# Shaping a nanobody against a HAD family hydrolase

The target is a HAD family hydrolase from Bacilli: MTEIKNIIFDWDNTLFPFKEKYWELAHRQLFSEQLGPFTDQELNRFMEKYHEFDELLWPQVHQRKMTIEELREERLSLTIEYFDLKVDENYLTGFFKKFLNRLFELIEPDEQLIQNLKNLSKTTNLPY

The starting nanobody, numbered sequentially along its chain, is: QVQLQESGGGLVQAGGSLRLSCAVSGITFSLAKLYWYRQAPGKQRELVAIILSSGVAAYADSAKGRFTISRDNTKNTVYLQMDNLKPEDTAVYYCNASGDFSQYWGQGTQVTVSS

The predicted pose of the binder on its target:
């Protein structure tokens, strides 16, 4: 699974269905569990704003004006603050680990995706 | 009591410039994240620019290359320099400050760009 974690961050064409399906789903599940209850509409609005801040900040990471770790925390804190939600001090710093754990829980039963990722890692020699 | 006061709006011809200011009191300004939003008639409010407490700025696509957000921590003031204004930039512009999982809005200032 460590090899597949590295592929998740490096390949756009193979990871596009993965990002739309499992990245989105893992975030939605965690936000519902930890910040909810949300109606579907409230969760959709939260996710829309979360994506907006994510897209806003990525150019700053590419320009080396912030780290990816800073982006992960800032996109979340900006979204939480936009909706006036209250969280514990450690929520922001602990979120990405919980996200990765949830992401791999969702991927593990998807045998076709796991096989596709394994095949890709054999044929591409992706850097890690 | 947190207060945000915008100024600098007005009427300008296309191609012109305006500088918006927002004076902020009642929070620790140096730790705050500061935003400019705008809302055109009949549209949803949209983010224009953000400046983080670190000084890192980021811009919506509509503002890139034309607008500059800045902050002066000695005056507790955030600015939006708007250059090469277009009629599409006509909106009420809102200052926003956030930190400690709270946010605060100004009353807005009208910007009108004539063709």
């Amino acid at each position: 699974m460590t090899e597949i974690k590295n592929i998740i961050f490096d390949w756009d064409n193979t990871l596009f269905p993965f990002k739309e399906k499992y990245w989105e789903l893992a975030h939605r599940q965690l936000f519902s569990e930890q910040l909810g209850p949300f109606t579907d509409q409230e969760l959709n609005r939260f996710m829309e704003k979360y994506h907006e801040f994510d897209e806003l900040l990525w150019p700053q990471v590419h320009q080396r004006k912030m780290t990816i770790e800073e982006l992960r925390e800032e996109r979340l804190s900006l979204t939480i603050e936009y909706f006036d939600l209250k969280v514990d001090e450690n929520y922001l710093t602990g979120f990405f680990k919980k996200f990765l754990n949830r992401l791999f829980e969702l991927i593990e039963p998807d045998e076709q995706l796991i096989q596709n990722l394994k095949n890709l890692s054999k044929t591409t020699n992706l850097p890690y | 009591q947190v207060q945000l006061q915008e100024s600098g709006g007005g009427l300008v011809q296309a191609g012109g410039s305006l500088r918006l200011s927002c004076a902020v009191s009642g929070i620790t300004f140096s730790l705050a994240k500061l935003y400019w939003y705008r809302q055109a008639p009949g549209k949803q409010r949209e983010l224009v620019a953000i400046i983080l407490s670190s000084g890192v700025a980021a811009y919506a696509d509509s503002a890139k290359g034309r607008f500059t957000i800045s902050r002066d921590n000695t005056k507790n003031t955030v600015y939006l320099q708007m250059d090469n204004l277009k009629p599409e930039d006509t909106a009420v512009y809102y200052c926003n400050a956030s930190g400690d999982f709270s946010q605060y809005w100004g009353q807005g200032t009208q910007v009108t760009v004539s063709s």

Every structure and outcome described here is a computed prediction, plausible but untested by experiment.

## CDR2 and CDR3 at the target's acidic residues

What does Leu52→Asn do in the nanobody's CDR2? Predicted affinity falls sharply. Leu52 rests against the target's Glu74, whereas the mutant cannot be placed on the target reliably. A shorter, polar side chain may lack the nonpolar surface needed here. The starting design remains the reference, the best design so far.

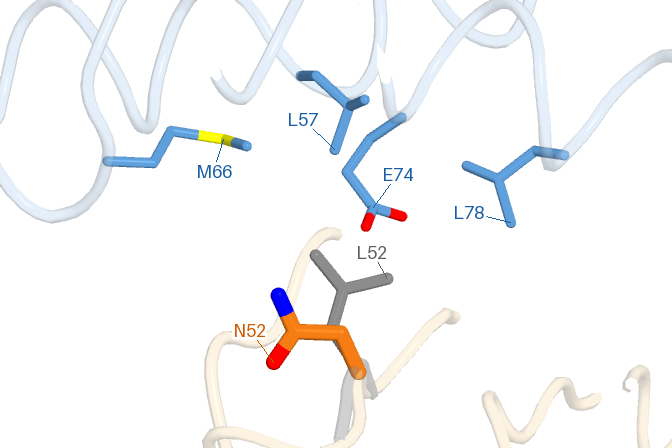
Leu52→Asn overlaid on the reference pose, with the old side chain gray, the new one orange, and target Leu57, Met66, Glu74 and Leu78 blue. Here and below, any dashes link polar atoms that lie close in one sampled model; the discussion ignores those that don't recur across predictions.

What about two positive charges, Leu52→Lys in CDR2 and Ser98→Arg in CDR3? The predicted loss is again large. In the reference, Leu52 touches the target's Glu74 and Ser98 hydrogen-bonds to its Glu81. Basic residues might seem natural partners for those acids, but no dependable binding arrangement emerges, and either swap could be responsible.

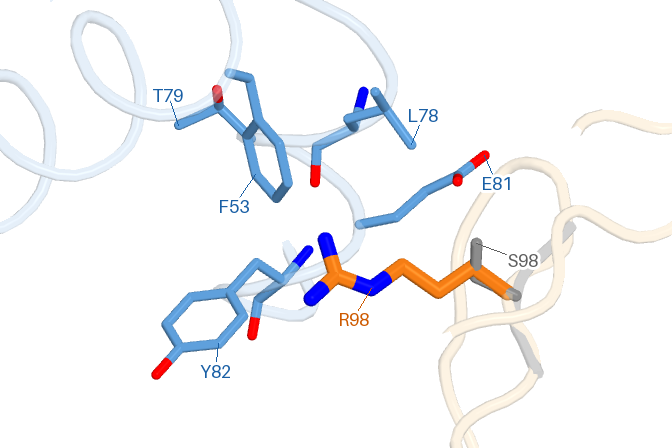
Ser98→Arg overlaid on the reference pose, with target Phe53, Leu78, Thr79, Glu81 and Tyr82.

How does Ser98→Thr fare? Predicted affinity rises, and this mutant becomes the reference. Like serine, threonine lies against the target's Glu81 and hydrogen-bonds to it. Its extra methyl group may hold the hydroxyl in a useful orientation. The gain comes even though the binder's Ser102 loses a hydrogen bond to target Lys86.

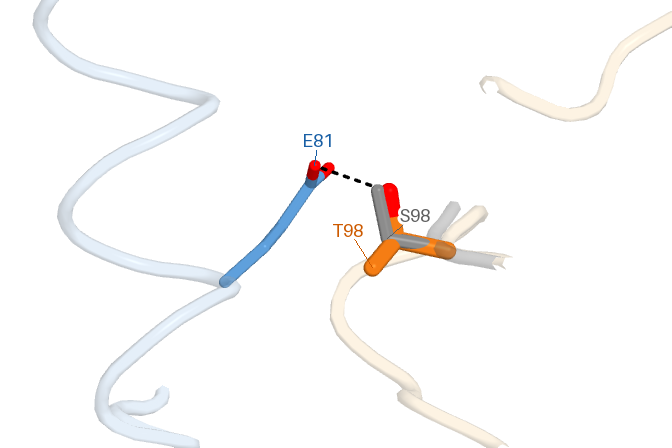
Ser98→Thr beside the target's Glu81.

What happens with Ser54→Arg in CDR2? The mutant is inferior by the score, so serine stays. Ser54 has no lasting partner, while arginine forms a salt bridge with the target's Glu70. Meanwhile, the binder's Lys33 loses its packing against target Leu78. The new ion pair may not repay the cost of pinning down a long, well-hydrated side chain.

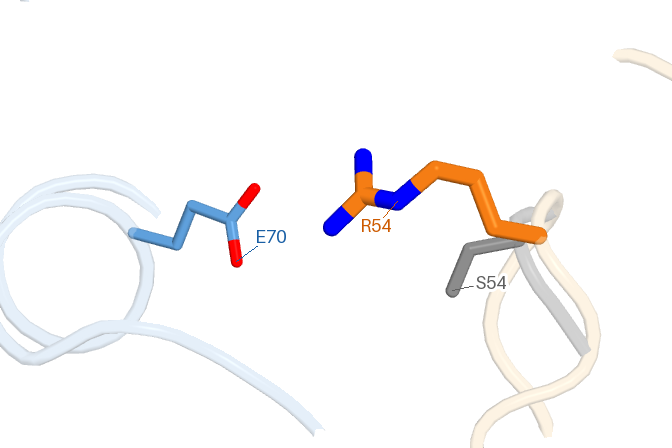
Ser54→Arg with the target's Glu70.

Does a larger ring in CDR3, Phe101→Trp, make a difference? Predicted affinity holds about level, and Phe101 is kept. Phenylalanine sits against the target's nonpolar Ile80, Val87 and Leu92. Tryptophan retains these, reaches Ser77 and Glu81, and hydrogen-bonds to the backbone of Val87. The contacts do not explain why this wider reach brings no benefit.

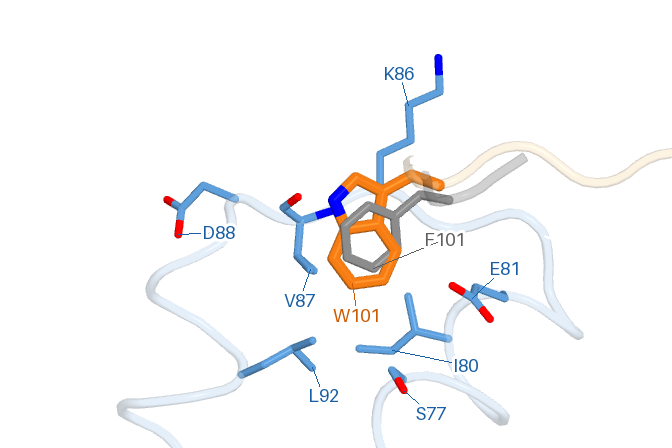
Phe101→Trp among target residues including Ser77, Ile80, Glu81, Val87 and Leu92.

What comes of pairing Ala57→Pro in CDR2 with Asp100→Asn in CDR3? The result is a predicted gain, and both swaps join Thr98 in the reference. Position 57 keeps its backbone hydrogen bond to the target's Gln60, and position 100 has no steady partner before or after. Elsewhere, the binder's Ile50 picks up target Phe53, while Lys33 slips off target Leu78. Proline may stiffen CDR2, or asparagine may ease repulsion from an acidic surface, but neither swap can be credited alone.

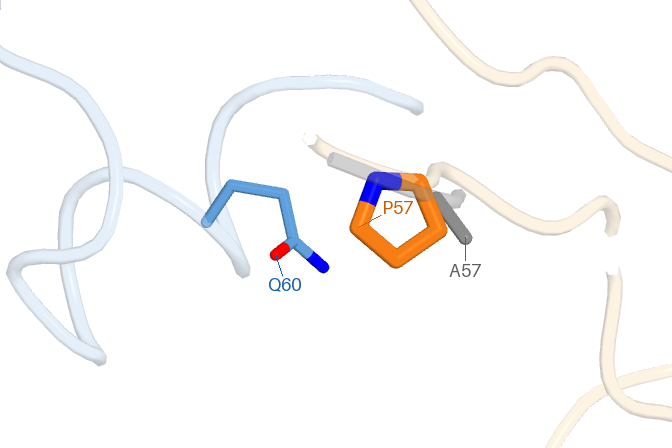
Ala57→Pro beside the target's Gln60.

How does Ser54→Arg behave in this new background? Predicted affinity is lower again. Arginine once more turns an unengaged position into a salt bridge with the target's Glu70, and this time the binder's Phe101 loses touch with target Leu92. In both backgrounds the bridge coincides with lost packing elsewhere, suggesting that it disturbs the overall fit.

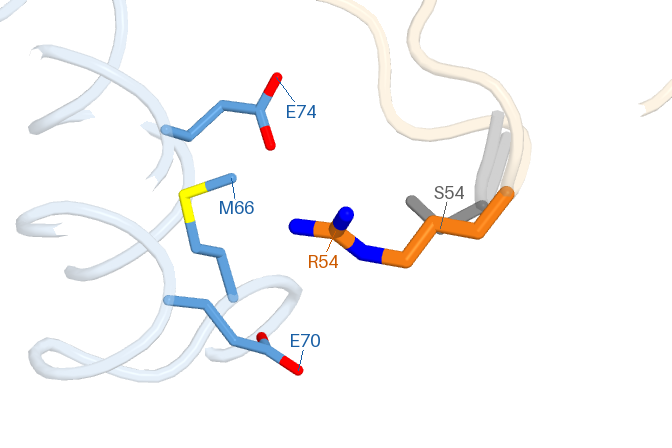
Ser54→Arg with target Met66, Glu70 and Glu74.

What if Thr98→Asn puts an amide in place of the CDR3 hydroxyl? Predicted affinity falls steeply, and threonine stays. Asparagine still touches the target's Glu81 but no longer hydrogen-bonds to it. Further along the loop, Phe101 leaves target Val87 and Leu92, and Gln103 loses its hydrogen bond to target Asp84. A small hydroxyl-bearing residue at 98 seems to help seat the rest of CDR3.

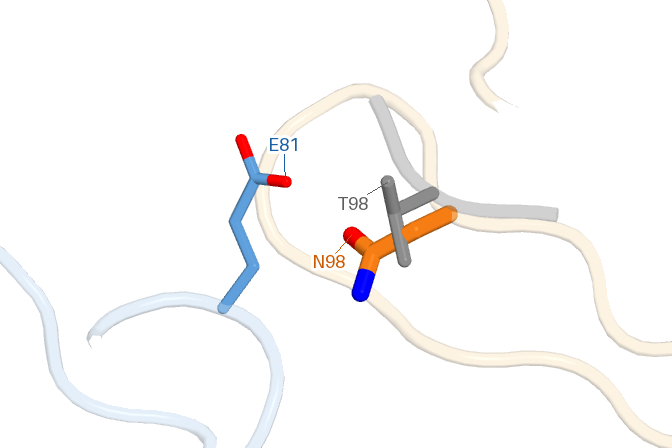
Thr98→Asn next to the target's Glu81.

## The aromatic positions and surrounding loops

What is the effect of combining Tyr35→Phe in CDR1 with Phe101→Trp? Predicted affinity is essentially unchanged, and neither swap is adopted. The ring at 35 meets the target's Leu78 with or without its hydroxyl. Trp101 adds contact with target Ser77 but lacks the backbone hydrogen bond Phe101 makes to target Lys86. Leu78 also trades one binder partner, Ile50, for another, Lys33. These shifts may simply balance out.

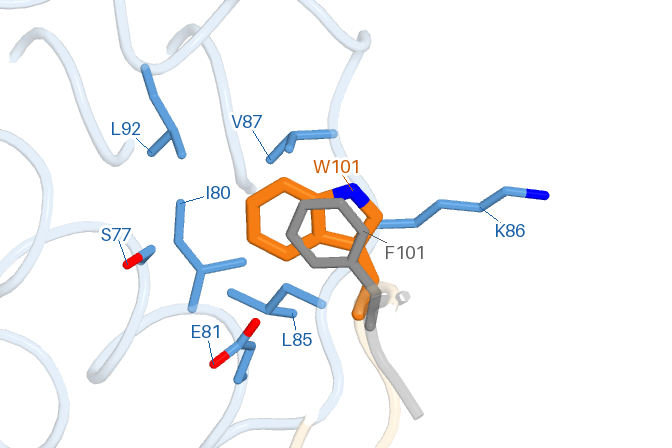
Phe101→Trp with target residues including Ser77, Ile80, Lys86, Val87 and Leu92.

And what of adding a hydroxyl to the CDR3 ring, with Phe101→Tyr? By the score it is about a tie, so the reference stands. Tyrosine keeps the target's Val87 but gives up Ile80, Glu81, Leu92 and the backbone bond to Lys86. In CDR2, Ile50 loses target Leu56 and Leu78, while Leu52 gains Leu78. The even result is hard to explain from these thinner contacts.

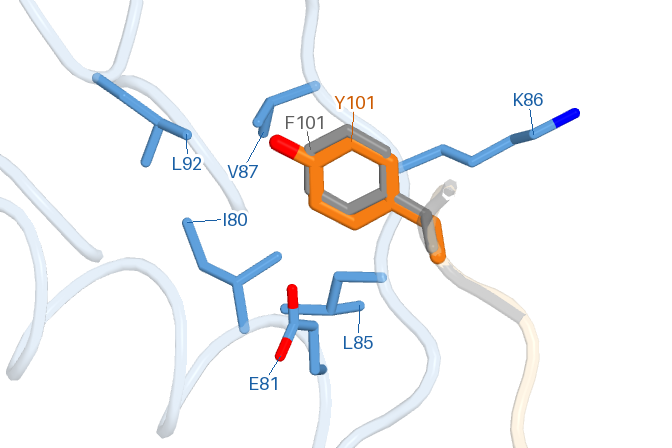
Phe101→Tyr with target Ile80, Glu81, Leu85, Lys86, Val87 and Leu92.

What happens when Pro57→Ala and Thr98→Ser restore two starting residues? Predicted affinity falls, so proline and threonine remain. The hydrogen bonds to the target's Gln60 and Glu81 both survive, but the binder's Ile50 loses target Phe53, and Gln103 loses its bond to target Asp84. This fits threonine's earlier advantage over serine, though it leaves proline's own contribution unresolved.

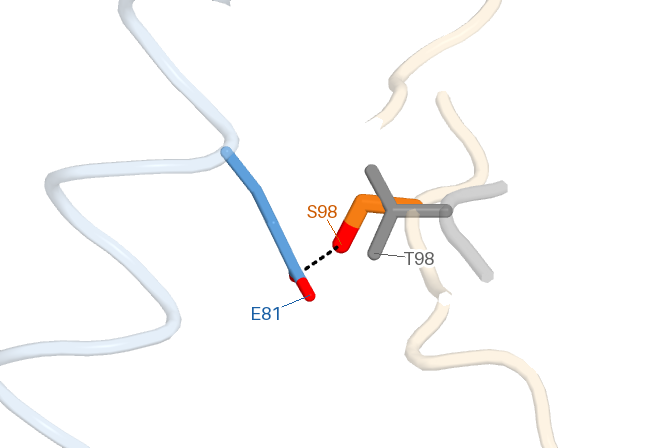
Thr98→Ser beside the target's Glu81.

Does Ser53→Ala in CDR2 matter? Predicted affinity hardly moves, and serine is retained. Neither residue makes a sustained contact with the target, so this hydroxyl probably contributes little to the interface.

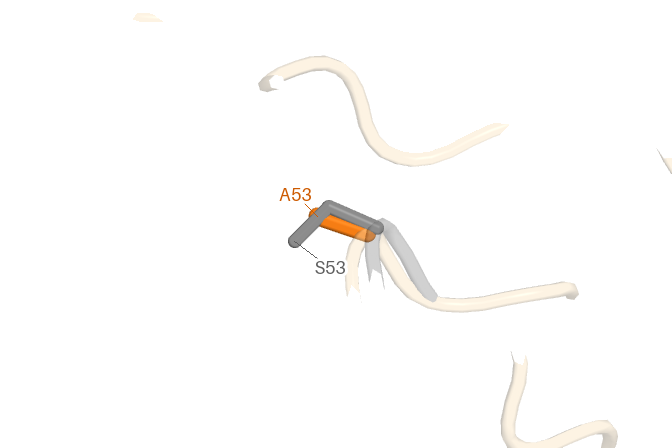
Ser53→Ala, with no target residue near enough to be drawn.

How does the CDR1 swap Tyr35→Leu turn out? The mutant is superior by the score and becomes the reference. Tyrosine leans on the target's Leu78, whereas leucine meets its Phe53. The binder's Lys33 regains Leu78, and framework residue Leu47 now reaches target Glu52 and Phe53. Phenylalanine at 35 brings no gain when paired with Trp101, which suggests that a smaller, branched side chain, rather than mere loss of the hydroxyl, lets these surfaces settle together.

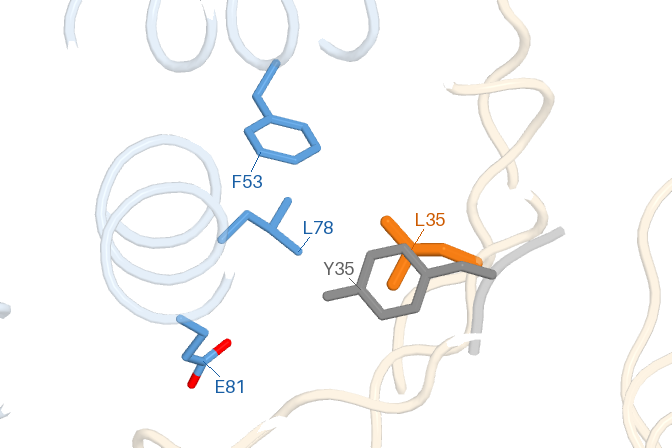
Tyr35→Leu with target Phe53, Leu78 and Glu81.

What does a similar swap, Phe101→Leu, do in CDR3? Predicted affinity stays much the same, and phenylalanine keeps its place. Leucine preserves contact with the target's Val87, Asp88 and Leu92 and a backbone hydrogen bond to Glu81, but drops Glu89 and the bond to Lys86. The binder's Asn100 also loses its backbone bond to Glu81. Position 101 apparently accepts a range of bulky side chains, aromatic or not.

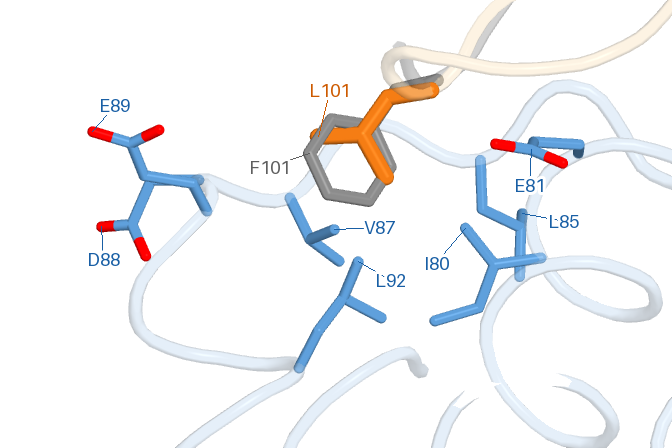
Phe101→Leu among target residues including Glu81, Val87, Asp88, Glu89 and Leu92.

## The backbones of CDR2 and CDR3

What follows from Pro57→Asn in CDR2 together with Gly99→Tyr in CDR3? Predicted affinity is far lower, and both swaps are discarded. Asn57 keeps the backbone bond to the target's Gln60. Gly99 only grazes target Glu81, and tyrosine finds no stable partner. The neighboring Thr98 loses its hydrogen bond to Glu81, while the binder's Leu47 and Leu52 lose target Glu52 and Met66, respectively. A bulky ring in place of glycine may distort CDR3, though removing proline could also contribute.

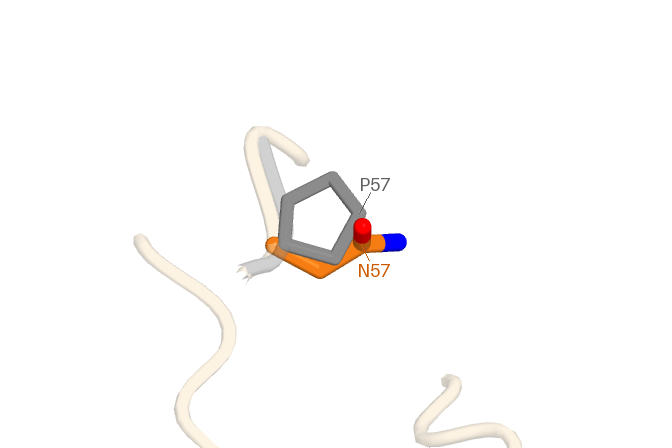
Pro57→Asn, with no target residue close enough to be shown.

## The interface as a whole

The best design carries Tyr35→Leu, Ala57→Pro, Ser98→Thr and Asp100→Asn. Its predicted affinity is far higher than that of the starting nanobody, and its interface is modelled with confidence.

Its sequence is: QVQLQESGGGLVQAGGSLRLSCAVSGITFSLAKLLWYRQAPGKQRELVAIILSSGVPAYADSAKGRFTISRDNTKNTVYLQMDNLKPEDTAVYYCNATGNFSQYWGQGTQVTVSS

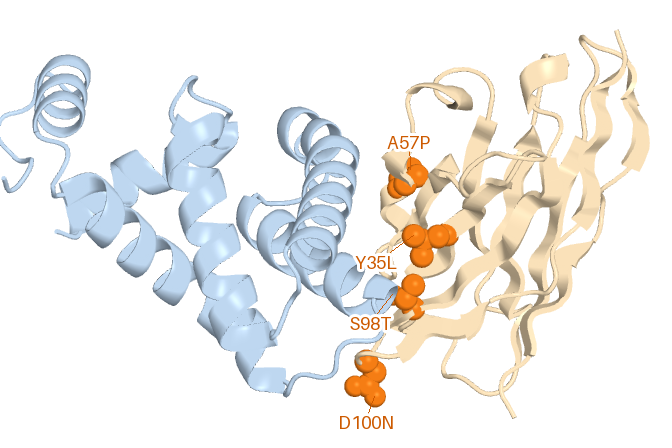
The final complex, with the target pale blue, the binder pale orange, and the side chains that differ from the start as orange spheres.

The predictions favor a binder that surrounds the target's Glu81 with polar partners. Lys33 forms salt bridges to it and to target Glu74, while Thr98, Gln103 and the backbone at 100 and 101 supply hydrogen bonds. Position 98 does best with a small hydroxyl-bearing side chain, preferably threonine.

Around this polar center, the predictions favor nonpolar packing. The binder's Leu35, Leu47 and Ile50 cover target Phe53 and Leu56, with leucine preferred to tyrosine at 35. Leu52 lies against target Met66 and Glu74, and Tyr37 against target Tyr82. At 101, facing target Val87, phenylalanine, tryptophan, tyrosine and leucine serve about equally. Pro57, bonded through its backbone to target Gln60, and Asn100 are supported only as a pair. Binder positions 33, 37, 47, 50 and 103 are never varied, so their roles rest on modelled contacts alone.

The predictions argue against asparagine at 52 or 98, arginine at 54, and the pairs Lys52 with Arg98 and Asn57 with Tyr99. On this acidic surface, they favor preserving the hydrogen bond from position 98 and the packing around it over adding positive charge.